Student: The target is ubiquitin-fold modifier-conjugating enzyme 1: MVDEATKRTLAAIPLLKTRAGPRDKDQWVGRLKEELVSLIKYVENNKKQDNDWFRLESNKEGTRWFGKCWYVHNLLKYEFDVEFDIPVTYPGTAPEIALPELDGKTAKMYRGGKICLTDHFKPLWARNVPKFGIAHAMALGLGPWLAVEIPDLVEKGIIVHKEKTSSE

The starting design is an 83-residue minibinder: SEEERERLRREFERALEEYLRVQREAVDAIGSERFLREFLAILLARLYESPEEPSAEEYRNLIENLREFRDFLREAQRRRAQQ

How does it sit?

Tutor: All structures and binding effects here come from computation, not measurement. The binder's second helix lays F35, F39 and I42 across a largely hydrophobic surface that includes target W53, L140 and P144. Its third helix runs past target H120, L124 and N128.

Student: Binder R80, on helix 3, hydrogen-bonds to the backbone of target A147 and V148. Does R80Y damage binding?

Tutor: It does; predicted binding suffers. The mutant cannot be placed reliably, but tyrosine probably fails to reproduce arginine's backbone bonds.

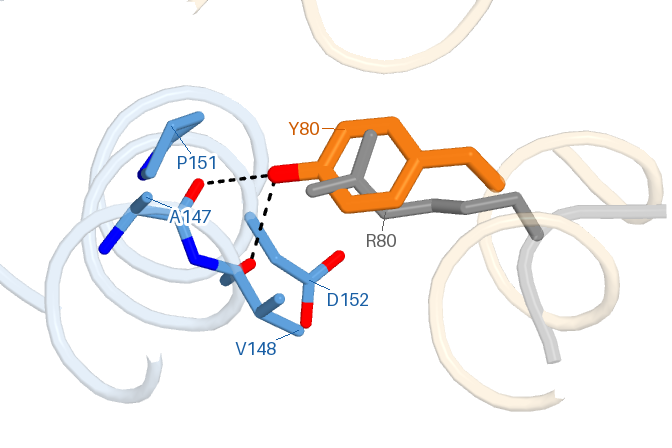
R80Y, with the old side chain gray, the new one orange, and target A147, V148, P151 and D152 blue. Only one of the repeated predictions is pictured each time, with dashes for its possible hydrogen bonds; the description keeps to bonds found in a majority of the models.

Student: Binder I42 rests against target I13, F132, A139 and L140. Does I42V bind more tightly than the running best?

Tutor: No, modelled binding is essentially unchanged, so isoleucine stays. Valine keeps target I13 and L140, which may be enough here.

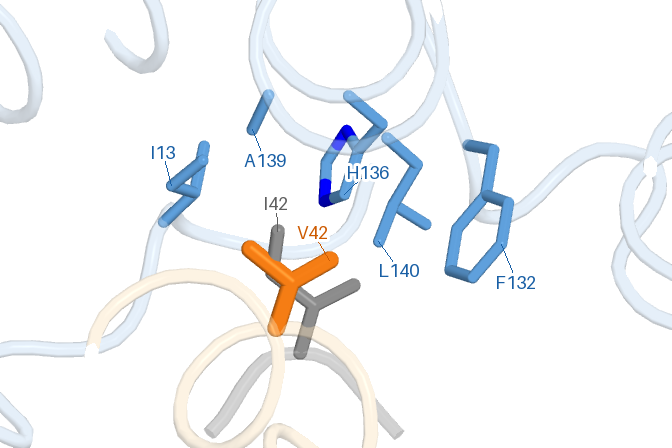
I42V beside target I13, F132, H136, A139 and L140.

Student: Binder I30, on helix 1, only grazes target Y71, A147 and V148. Does I30A undermine the running best?

Tutor: Yes, it undermines predicted binding, and no dependable pose emerges. Such faint contacts explain little; isoleucine may help brace the binder's helices.

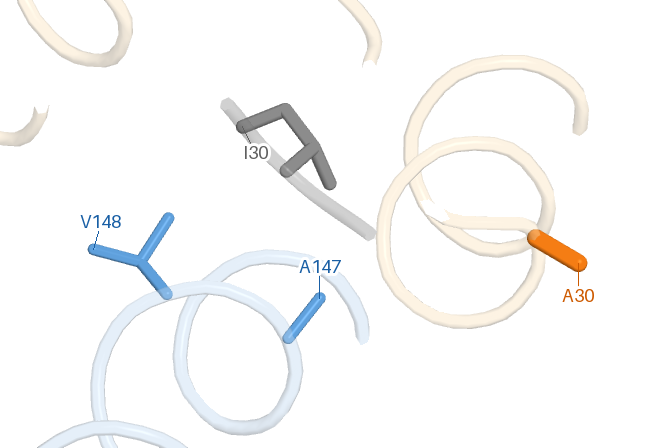
I30A laid onto the earlier design's pose, near target A147 and V148.

Student: Binder N65, on helix 3, touches target L124 and hydrogen-bonds to N128. Tell me plainly whether N65L helps or harms.

Tutor: It harms computed binding. The mutant's placement is uncertain, but leucine's side chain cannot hydrogen-bond, which may be the cost.

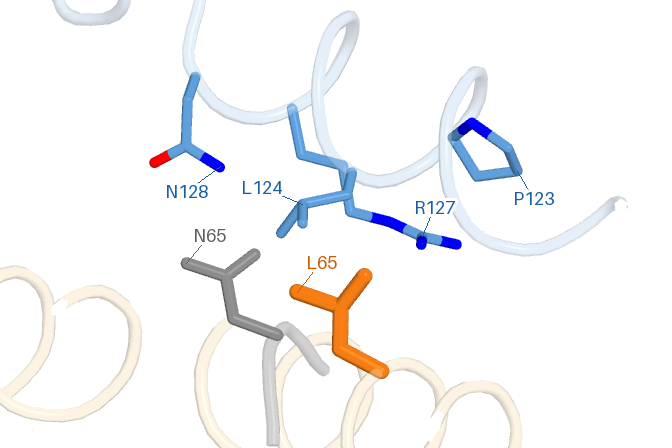
N65L beside target P123, L124, R127 and N128.

Student: Binder L43, on helix 2, just brushes target L124. Assess whether L43R damages binding.

Tutor: It does; predicted binding suffers badly. There is no trustworthy pose to inspect, though a charge in these hydrophobic surroundings could disrupt the interface or the binder's core.

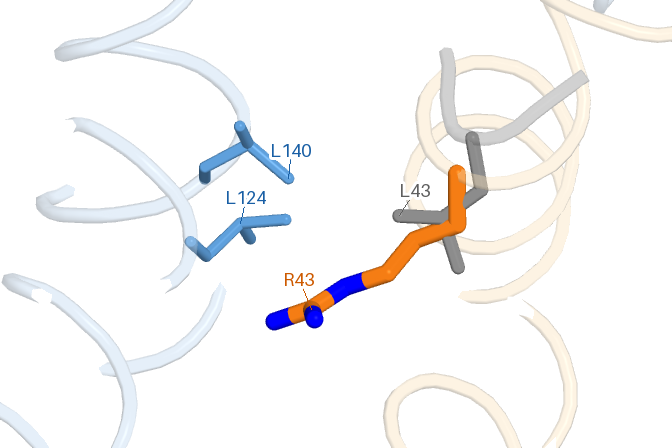
L43R near target L124 and L140.

Student: Binder F39 lies against target P144. Does F39Y bind more tightly?

Tutor: No, expected binding is about the same, and the starting design remains the running best. Tyrosine still meets target P144, and its hydroxyl apparently adds nothing useful.

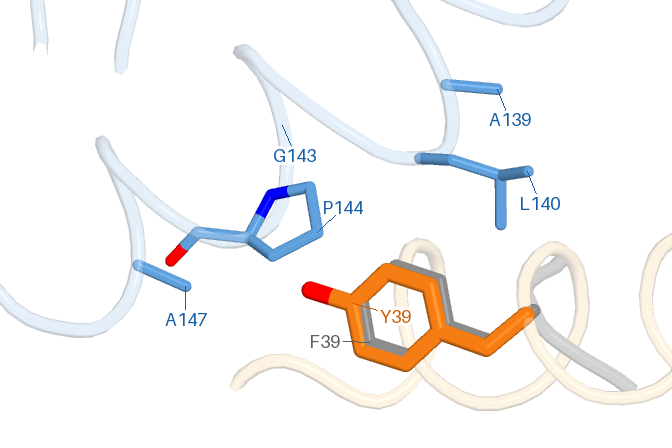
F39Y beside target A139, L140, G143, P144 and A147.

Student: Binder D71, on helix 3, contacts target H120. Does D71E undermine what already works?

Tutor: No, the prediction improves, and D71E is carried forward. Glutamate still touches target H120, so the local contacts don't explain the gain. A subtle repositioning may contribute: binder Q83 gains a hydrogen bond to target D152, though binder E68 loses its salt bridge to target R127.

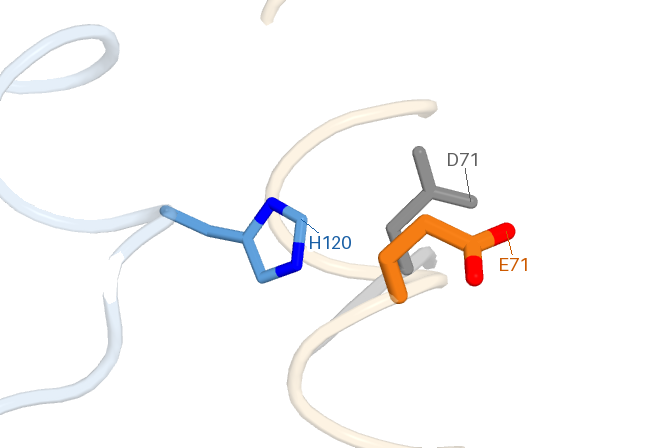
D71E beside target H120.

Student: Binder F39 now touches target L140 and P144. Does F39W help or harm?

Tutor: It helps predicted binding greatly and joins D71E in the running best. Tryptophan keeps both contacts, reaches target A147 and hydrogen-bonds to the backbone of target A139. Its broader ring and NH donor probably fit this site in a way tyrosine cannot.

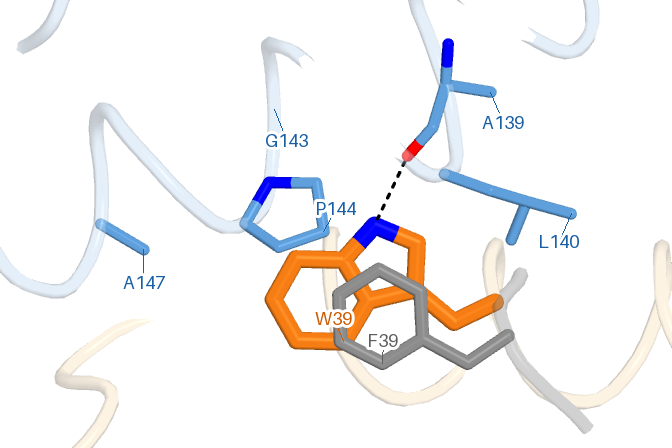
F39W beside target A139, L140, G143, P144 and A147.

Student: Binder I42 now meets target I13 and L140. Does I42F damage binding?

Tutor: It doesn't; computed binding is stable, and isoleucine stays. Phenylalanine adds target Y42, A135, H136 and A139 as neighbors. Taken with valine, this suggests a site that accepts several hydrophobic sizes without rewarding extra contact.

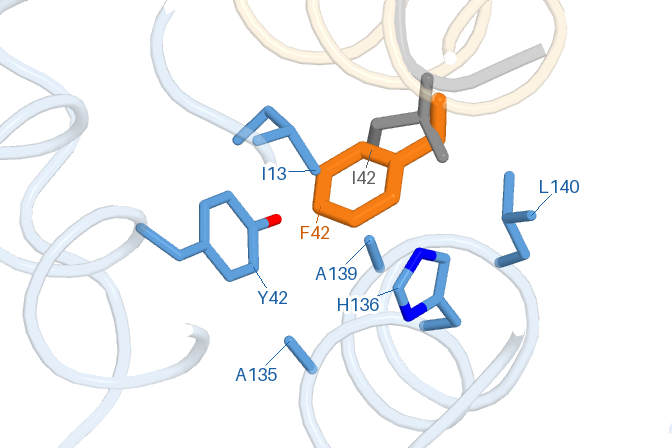
I42F among target I13, Y42, A135, H136, A139 and L140.

Student: Binder R34, on helix 2, hydrogen-bonds to target Q49's backbone, touches N51 and forms a salt bridge with D50. Does R34H bind more tightly?

Tutor: No; predicted binding is weaker. Histidine touches target Q49 and N51 but makes neither bond, probably because it is shorter and mostly uncharged.

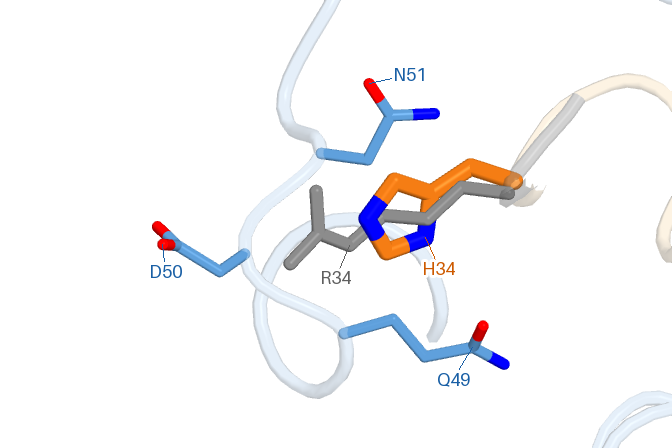
R34H beside target Q49, D50 and N51.

Student: Does R34E, replacing that same arginine, undermine the running best?

Tutor: Yes, it undermines modelled binding. Glutamate retains only target N51, and its charge is presumably unwelcome near target D50. Both mutants point to a preference for arginine's reach and donor groups.

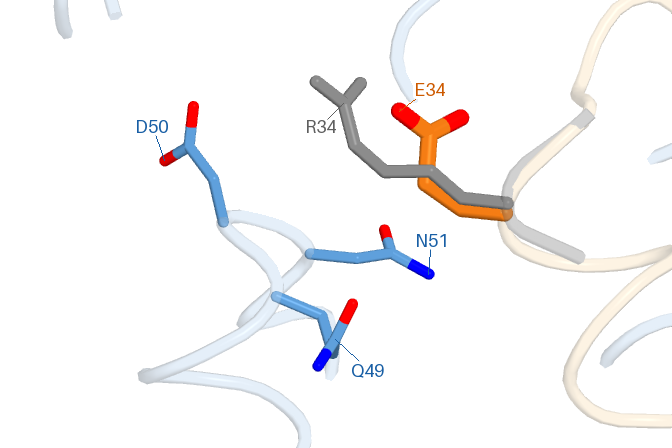
R34E beside target Q49, D50 and N51.

Student: Binder F69, on helix 3, sits against target L140 and P144. Plainly, does F69W help or harm?

Tutor: It helps in the prediction, making D71E+F39W+F69W the running best. Tryptophan keeps those neighbors and adds target T118 and L124, likely covering this mostly hydrophobic patch more fully. Binder R34 loses its salt bridge to target D50, so that bond seems dispensable here.

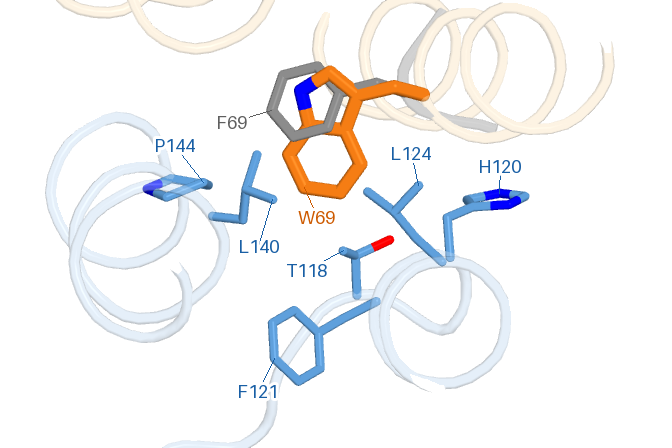
F69W among target T118, H120, F121, L124, L140 and P144.

Student: Binder A29, on helix 1, scarcely reaches target A147. Assess whether A29G damages binding.

Tutor: It does; expected binding falls sharply. Glycine makes no lasting target contact, but losing so slight a touch hardly explains the drop. Its flexibility may destabilize the helix.

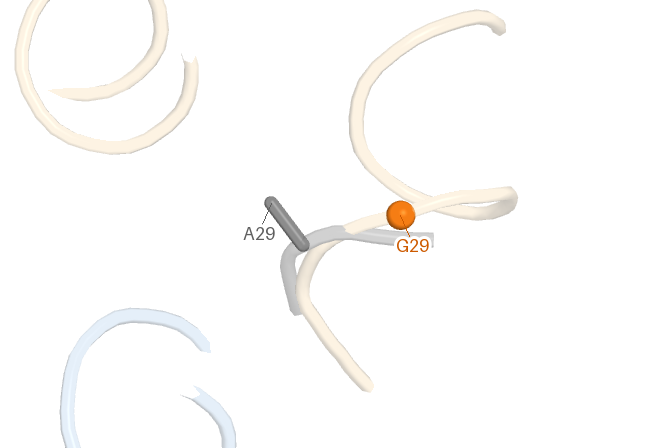
A29G, with the old binder laid onto the new pose and no target residue close enough to draw.

Student: Binder E49, on helix 2, touches target L15. Does E49G bind more tightly?

Tutor: No, predicted binding is essentially unchanged, and glutamate stays. The contact disappears, suggesting that it contributes little.

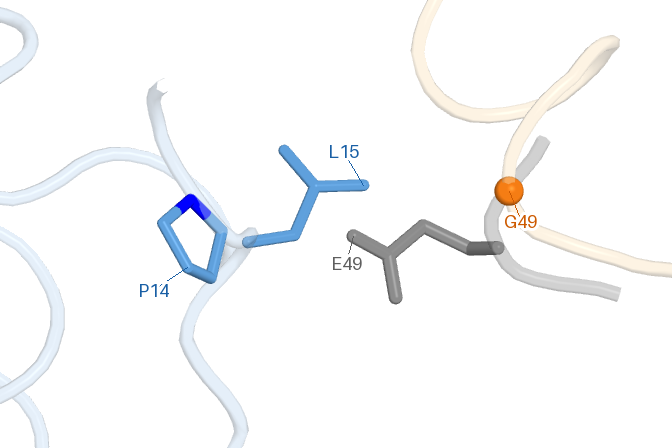
E49G near target P14 and L15.

Student: Binder F72, on helix 3, spans target T118, H120, P144 and V148. Does F72Q undermine the running best?

Tutor: Yes, computed binding weakens. Glutamine keeps only target T118, and binder W39 loses its bond to target A139. The ring probably both covers nonpolar surface and steadies the surrounding interface.

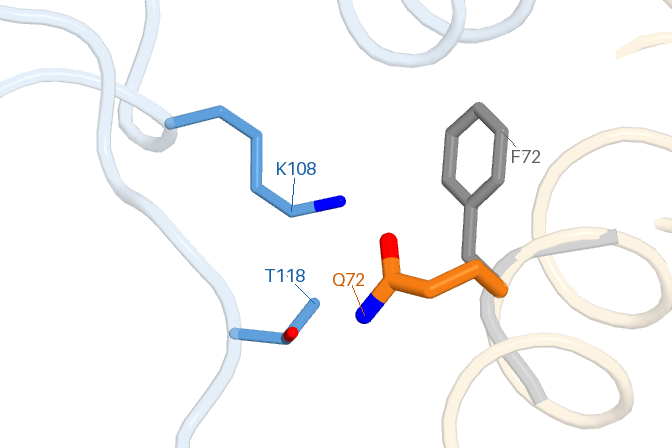
F72Q, with the old binder laid onto the new pose, near target K108 and T118.

Student: Binder Y48, on helix 2, leans on target L10. Does Y48L help or harm?

Tutor: Neither, really, according to the prediction, so tyrosine stays. Leucine touches target K7, L10 and A12, suggesting that an aromatic ring is optional here.

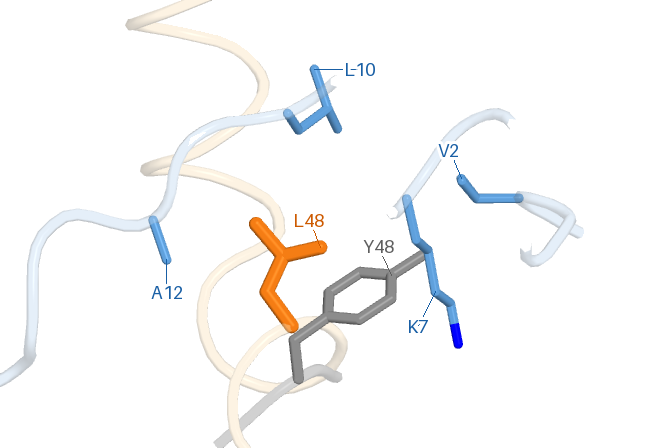
Y48L near target V2, K7, L10 and A12.

Student: Which design ranks best overall?

Tutor: D71E+F39W+F69W, which has a confidently modelled interface and is predicted to bind far better than the start: SEEERERLRREFERALEEYLRVQREAVDAIGSERFLREWLAILLARLYESPEEPSAEEYRNLIENLREWREFLREAQRRRAQQ

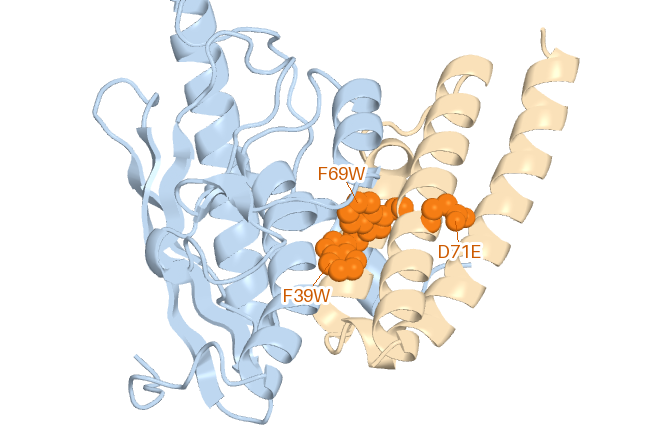
The whole final complex, with the target pale blue, the binder pale orange and side chains that differ from the start as orange spheres.

Student: What does this target want from a binder?

Tutor: The predictions favor large aromatics around target L140 and P144: tryptophan at binder position 39, where it also donates a backbone hydrogen bond, tryptophan at 69 and phenylalanine at 72. Around that center, they favor binder R34 by target Q49 to N51, binder N65 by target N128, and glutamate over aspartate at binder 71. Arginine also beats tyrosine at binder 80, at least in the starting design.

Binder positions 42 and 48 tolerate other hydrophobic side chains, and 49 tolerates glycine, all without predicted gain. The predictions argue against trading the polar contacts at 34 and 65 away or replacing the ring at 72 with glutamine. They also disfavor trimming binder I30 and, especially, putting glycine at 29 or arginine at 43. Those residues make little target contact, but may hold the binding helices in shape.